# Editing an antibody against FlgN

The target is FlgN from Rhabdochlamydia, possibly just one domain of the protein. The binder, an antibody Fv, meets it at a largely helical site.

Target sequence: MASQKNWNQLHEEIKINLQKEVYLMRELLANLHQEILDKEHSMQIMQQRQSLLERLNQARELRLVATQKLETLIDPSNKDLKLEQIMPLDDEQTTEVLSLNDQLGALTKKMNQQNIDNQSSLKQQRRLKPKSPRKKTAIATEEKNTSQ

Starting antibody: VH: EVQLQQSGPELVQPGASVKISCKTSGYTFTDHYMHWVKQSHGKSLEWIGGIDPGTGYTSYKQSFKDKATLTVDKSSSTAYMELNSLTSEDSAVYYCATSNFDYWGQGTLVTVSA VL: DILLTQSPAILSVSPGERVSFSCRASQSVSFFLHWFQQRINGSPRLLIEYADVRASGIPSRFSGSGSGTDFTLTINSVESEDIADYYCQQIYSAPFTFGSGTKLEIK

Here is the predicted structure of the unmutated complex.
């Protein structure tokens, strides 16, 4: 009775934060694509990206905390359970959580590929432009460089 | 729970204007770009343009630049598209859609009668 | 504008058959390609986003593949509820153009 209520609450917390992560990953993809299309607003694009990454990290942390609490409910001694092992099979809500997790993994791969493609594009631009001896432009990670 | 509810069908005369509404709920209106799409009978979908509800900034397909005007009302979470100088070629179903095209309104039929 | 060419215009198959829909772009759109289902009198429904990512709630019989200019939507075992028109759309650059569609008919 109390375990079932705790299970349902933690399962819902995992679902809600997976939904947020999927949404935020789509926004990151759009932001990375806009970086290639819109060179005039690069500062705003990078500031938006940092905000999206902070929100994504927050949703991820809340999901991981809920997952760890579920692991403790199932088996306090086993801390390496996979999502499939802590989500009992075959109710509609469990199926939705697993579908969201698969979607998030696939979108993450797209985001990583787009980031690689952006870095290649920036490299190509540097080859086509003369270097300025007075001003050195370094490619910084978008997470670290919000003041440009 | 995201919903886009469009205004009802319009029967209008050539040369008139029509203003279609798209009322949204279940998400933060100003966080998402809004697209408008045309579908003529028996034909494919055609992107008209879009609007950023937070800034009011708009983008249009060139062929719609003098035909369509996109606006928003932040206080009611509602997007609008006005079509001017209507001809029979403007008879179509018009849709609003969210920024990733994952949620669509039900469509608004516009019929321009002779 | 980026032209999307869908083929064939009509697919007629029996229930349980595997069917594939083709979409070809006039220039590379990378993976920025969506697939939609539209049933009669319905709004478009997002099936596949970013070439091969199934949207939430979409049955596993639907899959997408391809990148660049050549894209494929596949239904590995057609069901009667799959009777619809199917469209591809590029979201690589505005204007965000759609293909002409492929009508799926069940024999």
């Amino acid at each position: 009775m109390a375990s079932q209520k705790n299970w349902n609450q933690l399962h819902e917390e995992i679902k809600i934060n997976l939904q947020k992560e999927v949404y935020l990953m789509r926004e990151l993809l759009a932001n990375l694509h806009q970086e290639i299309l819109d060179k005039e607003h690069s500062m705003q694009i990078m500031q938006q990206r940092q905000s999206l990454l902070e929100r994504l990290n927050q949703a991820r942390e809340l999901r991981l905390v809920a997952t760890q609490k579920l692991e403790t409910l199932i088996d306090p001694s086993n801390k390496d359970l996979k999502l499939e092992q802590i989500m009992p099979l075959d109710d509609e809500q469990t199926t939705e959580v697993l579908s969201l997790n698969d979607q998030l993994g696939a979108l993450t791969k797209k985001m990583n590929q787009q980031n690689i493609d952006n870095q290649s594009s920036l490299k190509q631009q540097r080859r086509l432009k003369p270097k300025s001896p007075r001003k050195k432009t370094a490619i910084a990670t978008e997470e670290k460089n919000t003041s440009q | 729970e995201v919903q886009l509810q469009q205004s009802g069908p319009e029967l209008v005369q050539p040369g008139a204007s029509v203003k279609i509404s798209c009322k949204t709920s279940g998400y933060t209106f100003t966080d998402h770009y809004m697209h408008w799409v045309k579908q003529s009978h028996g034909k494919s979908l055609e992107w008209i343009g879009g609007i950023d509800p937070g800034t009011g900034y708009t983008s249009y397909k060139q062929s719609f630049k003098d035909k369509a005007t996109l606006t928003v009302d932040k206080s009611s979470s509602t997007a609008y598209m006005e079509l001017n100088s209507l001809t029979s070629e403007d008879s179509a179903v018009y849709y609003c859609a969210t920024s990733n095209f994952d949620y669509w309104g039900q469509g608004t039929l516009v019929t321009v009668s002779a | 504008d980026i032209l999307l060419t869908q083929s064939p215009a009509i697919l007629s198959v029996s229930p349980g058959e595997r069917v594939s829909f083709s979409c070809r772009a006039s220039q590379s759109v990378s993976f920025f390609l969506h697939w939609f289902q539209q049933r009669i009198n319905g709004s478009p429904r997002l099936l596949i986003e970013y070439a091969d990512v199934r949207a939430s709630g979409i049955p596993s019989r639907f899959s997408g593949s391809g990148s660049g200019t050549d894209f494929t939507l596949t239904i590995n075992s057609v069901e009667s509820e799959d009777i619809a028109d199917y469209y591809c759309q590029q979201i690589y650059s505005a204007p965000f153009t759609f293909g002409s569609g492929t009508k799926l008919e069940i024999k």

H: and L: mark the antibody's heavy and light chains, each numbered sequentially; unprefixed residues belong to the target. At the outset, light-chain aromatics lie against Leu29, His33 and the stretch from Leu107 to Gln114. H:Asp102 and L:Glu49 form salt bridges with Arg26, and L:Asp52 forms one with Lys110.

All structures and effects here come from computational prediction, and none has been confirmed by experiment. Each step edits the best design so far, called the reference.

## H:D31N

What happens when an acid in CDR-H1 becomes its amide? The edit is predicted to weaken binding greatly. H:Asp31 only grazes Tyr23, yet the variant has no reliable docking arrangement. Losing the charge may matter, but the contacts do not show why.

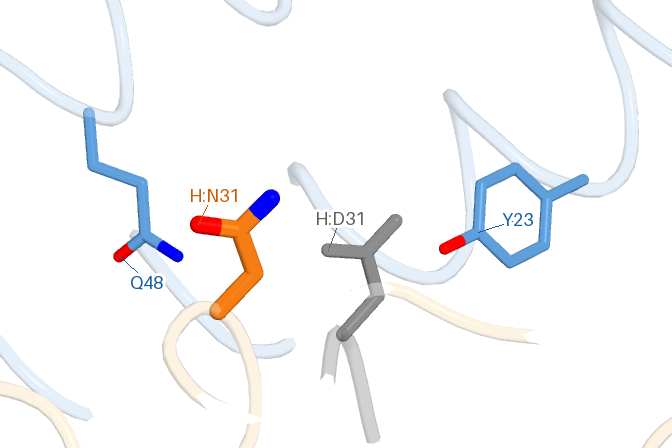
H:D31N near Tyr23 and Gln48, with the old side chain gray, the new one orange and target residues blue. Throughout, dashed lines are the polar contacts of just the one model drawn; the description keeps to bonds found in a majority of the models.

## L:A51T/V53I/A94L

Is there room for three larger side chains in CDR-L2 and CDR-L3? Predicted affinity is far lower, and the model cannot place the antibody with confidence. L:Val53 originally rests on Ala106, Leu107 and Lys110, while neither alanine steadily touches the target. Crowding is possible, but no single edit can be blamed.

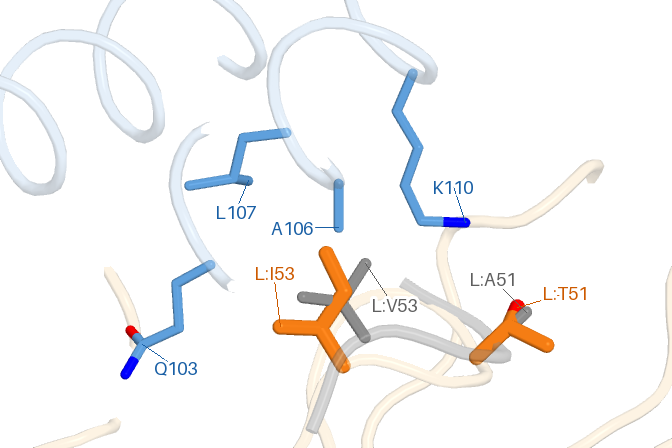
L:A51T/V53I with Gln103, Ala106, Leu107 and Lys110.

## H:S99M

How does a long, nonpolar side chain fare in CDR-H3? It is predicted to be deleterious. The serine brushes Glu27, whereas methionine lies against Ala30 in a shifted pose. The new contact may not repay that rearrangement.

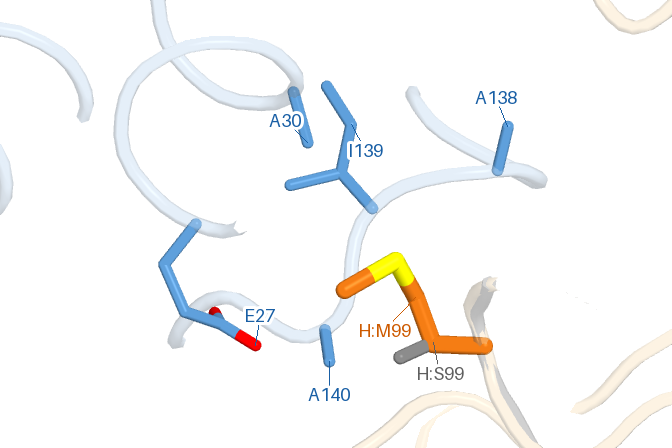
H:S99M near Glu27, Ala30 and Ala138 to Ala140, with the old binder overlaid on the new pose.

## H:D31P and L:Y50N/R54Q

What about editing CDR-H1 and CDR-L2 together? The combination is predicted to be severely damaging, leaving no dependable pose. H:Asp31 and L:Arg54 are marginal contacts, but L:Tyr50 covers Leu29, Leu107 and Lys110 and makes a backbone hydrogen bond with that lysine. Losing its ring is a plausible cause, although position H:31 has already shown sensitivity.

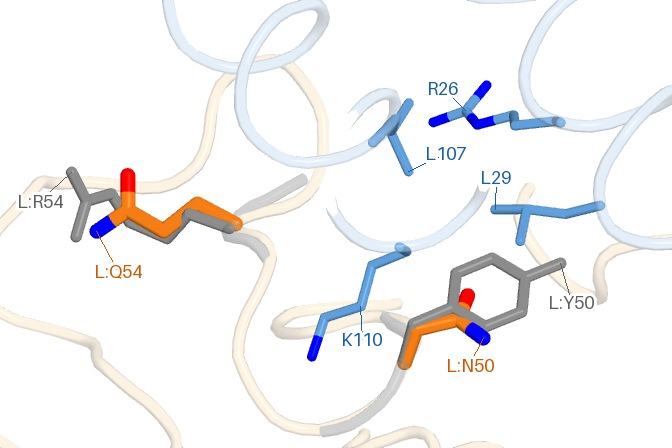
L:Y50N/R54Q overlaid on the earlier pose, with Arg26, Leu29, Leu107 and Lys110.

## H:H32Y

Does swapping one ring for another in CDR-H1 matter? The edit is predicted to be neutral. The pose moves, but tyrosine sits against Tyr23 as histidine does, suggesting that either ring serves. The reference is still the starting design.

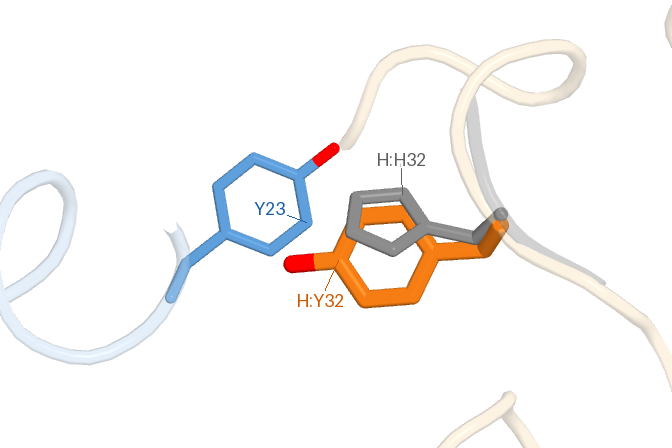
H:H32Y beside Tyr23, with the old binder overlaid on the new pose.

## L:I91T

What does a smaller, polar residue do in CDR-L3? It is predicted to strengthen binding, and L:I91T enters the reference. Both side chains only skim His33, so the contacts leave the gain unexplained. A hydroxyl may be a better neighbour for histidine than a hydrocarbon.

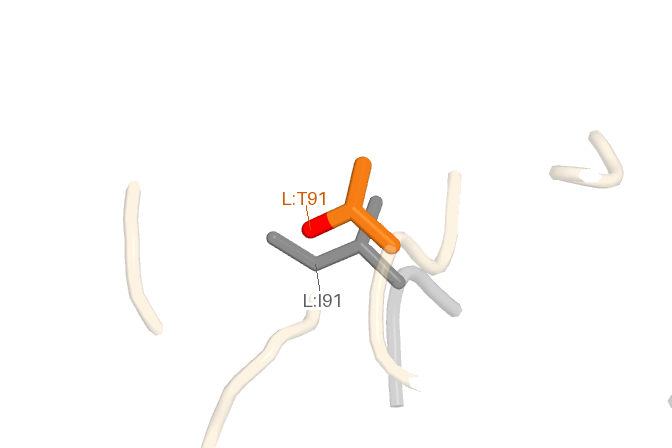
Close-up of L:I91T.

## L:F31T

Will threonine suit CDR-L1? Predicted affinity is much lower. L:Phe31 spans Leu29, Lys110, Gln113 and Gln114; threonine scarcely reaches Lys110, and the pose shifts. Lysine and glutamine have hydrocarbon stems that a broad ring can cover, and threonine is probably too small for that job.

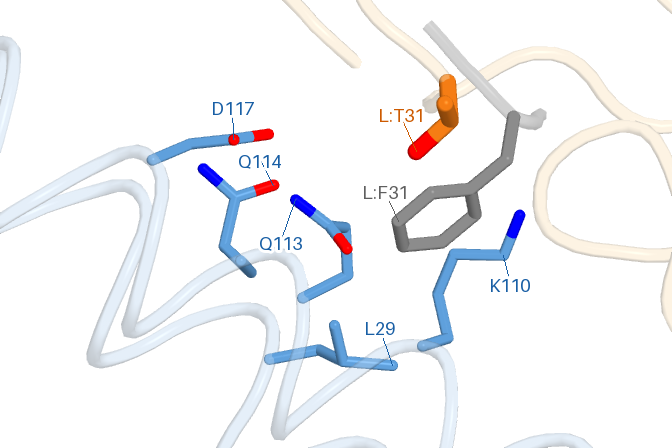
L:F31T among Leu29, Lys110, Gln113, Gln114 and Asp117.

## L:A94D

What follows from adding a negative charge to CDR-L3? The edit is predicted to be tolerated, with no clear gain, and is not kept. Alanine has no steady partner. In an altered pose, aspartate touches Ala138 and hydrogen-bonds to its backbone, but this contact near the target's C-terminus seems to add little.

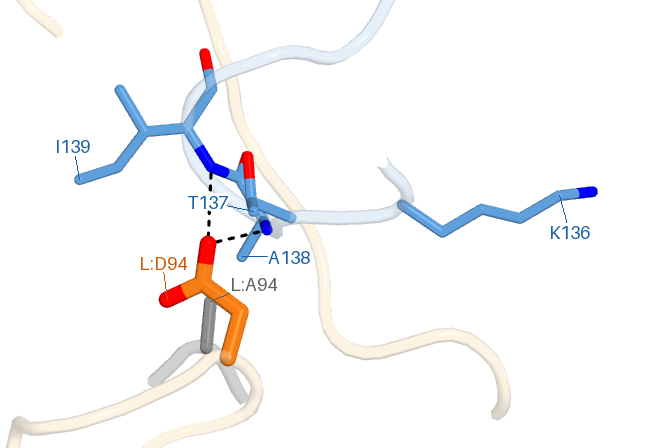
L:A94D near Lys136 to Ile139, with the old binder overlaid on the new pose.

## L:F31Q/E49R/Y92P

How does the light chain take a framework charge reversal plus two loop edits? The set is predicted to be highly deleterious, and no trustworthy pose emerges. It removes the L:Phe31 ring, the L:Tyr92 ring on His33, and the L:Glu49 side chain that pairs with Arg26 and hydrogen-bonds to Gln103. The incoming arginine could also repel Arg26. These possible costs cannot be separated.

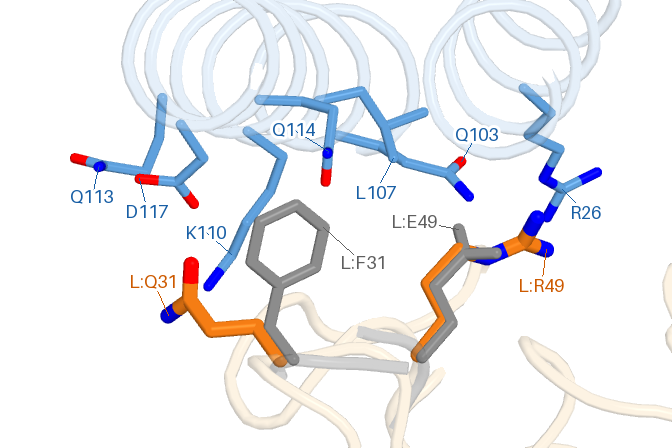
L:F31Q/E49R overlaid on the earlier pose, with Arg26, Gln103, Leu107, Lys110, Gln113, Gln114 and Asp117.

## L:S30G/V53I/Y92E

What comes of one edit in each light-chain loop? Together they are predicted to weaken binding. Glycine gives up serine's faint contact with Asp117, while isoleucine extends valine's contacts to Gln103. Glutamate keeps the backbone hydrogen bond to His33 but loses tyrosine's packing. As the pose moves, H:Tyr57 meets His41, and L:Glu49 presses on Arg26 but lets go of Gln103. The missing ring is one suspect among several.

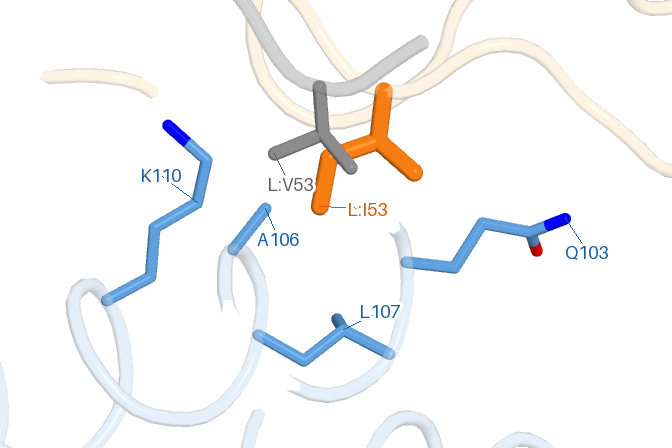
L:V53I with Gln103, Ala106, Leu107 and Lys110.

## L:F32L

Can leucine stand in for phenylalanine here in CDR-L1? The edit is predicted to be damaging. L:Phe32 touches both His33 and Gln114, but leucine keeps only His33, which may account for the decline.

The shifted pose also brings H:His32 into a hydrogen bond with Glu27 and H:Tyr57 against His41. Three contacts disappear: H:Asp31 with Tyr23, L:Phe31 with Leu29, and L:Glu49 with Gln103.

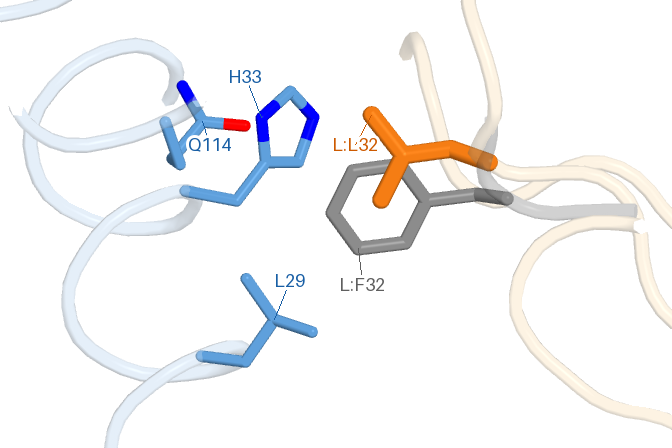
L:F32L with Leu29, His33 and Gln114.

## L:Y92Q

What if this CDR-L3 tyrosine alone becomes glutamine? Predicted affinity is lower. As with glutamate, the backbone hydrogen bond to His33 survives while the packing goes. The pose also changes, breaking the bond between H:Asp31 and Tyr23. Both replacements suggest that the ring contributes something the backbone cannot.

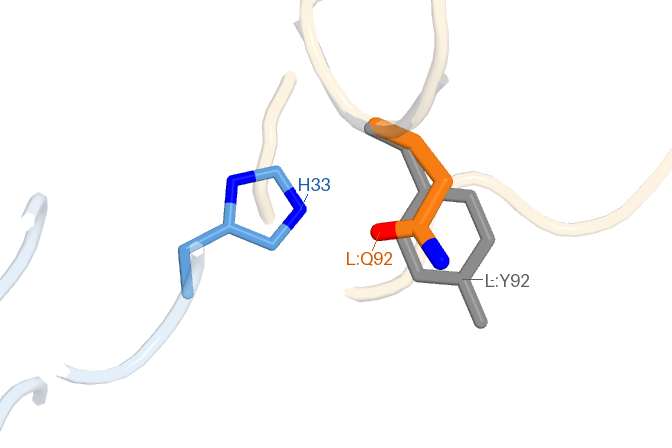
L:Y92Q beside His33, with the old binder overlaid on the new pose.

## L:F32N/V53I/A94D

How does asparagine at L:32 fare alongside two familiar edits? The trio is predicted to be advantageous, and all three join the reference. Asparagine hydrogen-bonds to His33 and Gln114, the two residues phenylalanine lies against. Isoleucine retains valine's contacts, and aspartate now touches Leu37.

In the new pose H:Tyr33 meets Gln34 and Leu37. The Glu27 bond and the three losses seen with L:F32L recur, so they alone cannot explain either result. Engaging both His33 and Gln114 may be what distinguishes asparagine from leucine, but neither L:F32N nor L:V53I is tested alone, so the credit stays shared.

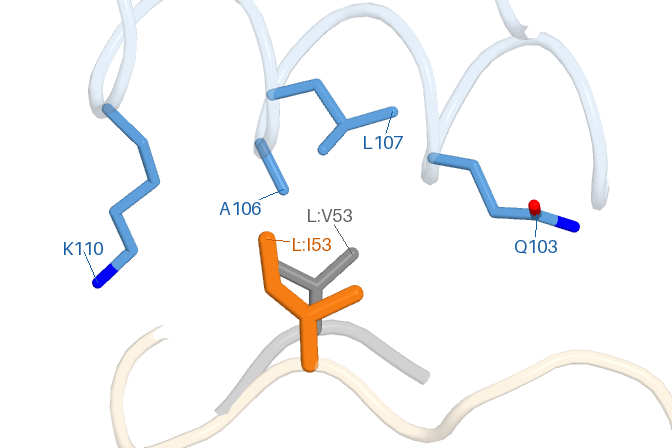
L:V53I beside Gln103, Ala106, Leu107 and Lys110.

## H:Y57N

Can CDR-H2 trade a ring for an amide? The edit is predicted to be beneficial and is kept. Asparagine preserves tyrosine's contact with His41 and adds a hydrogen bond to Gln44. Amides both donate and accept hydrogen bonds, which probably suits this polar patch.

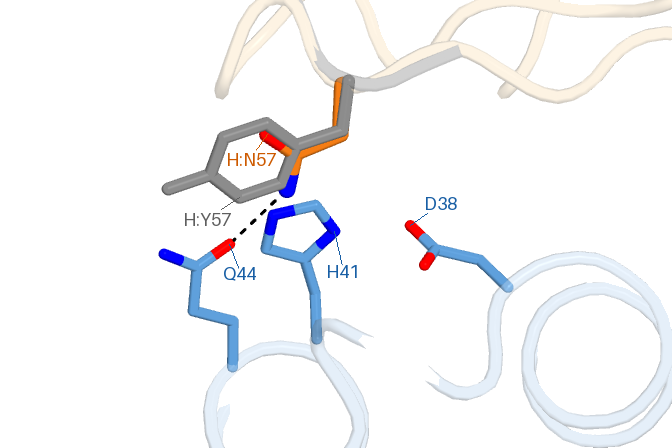
H:Y57N near Asp38, His41 and Gln44.

## The resulting design

The best design carries H:Y57N and L:F32N/V53I/I91T/A94D. Its predicted affinity is far higher than that of the start, and its interface is modelled with confidence.

Final antibody: VH: EVQLQQSGPELVQPGASVKISCKTSGYTFTDHYMHWVKQSHGKSLEWIGGIDPGTGNTSYKQSFKDKATLTVDKSSSTAYMELNSLTSEDSAVYYCATSNFDYWGQGTLVTVSA VL: DILLTQSPAILSVSPGERVSFSCRASQSVSFNLHWFQQRINGSPRLLIEYADIRASGIPSRFSGSGSGTDFTLTINSVESEDIADYYCQQTYSDPFTFGSGTKLEIK

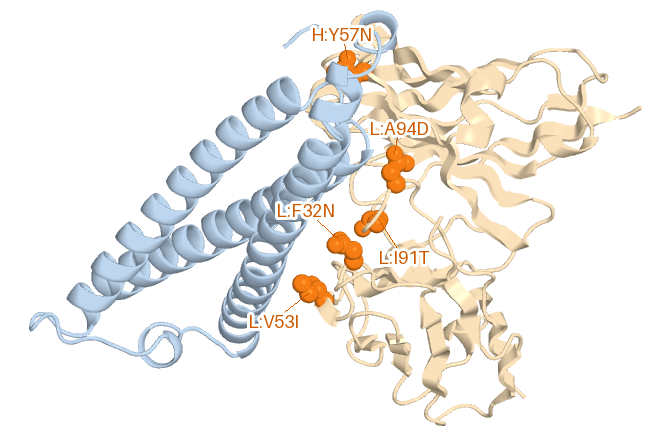
The final complex, with the target pale blue, the binder pale orange and the changed side chains as orange spheres.

## What this target wants

The predictions favor rings at L:31 and L:92 and, less directly, L:50, covering the surface around His33, Lys110 and Gln114. A branched hydrophobic residue at L:53 fits against Ala106 and Leu107, while H:Tyr33, H:Trp47 and L:Phe96 gather around Leu37.

Compact polar side chains are favored where they find partners. In the final model L:Asn32 bonds to His33 and Gln114, L:Thr91 to His33, and H:Asn57 to Gln44. Acids at H:102 and L:49 hold Arg26, and another at L:52 holds Lys110.

The predictions argue against threonine at L:31, leucine at L:32, glutamine at L:92 and methionine at H:99, and advise caution about reversing the charge at L:49. They also favor keeping H:Asp31, even though its contacts look slight.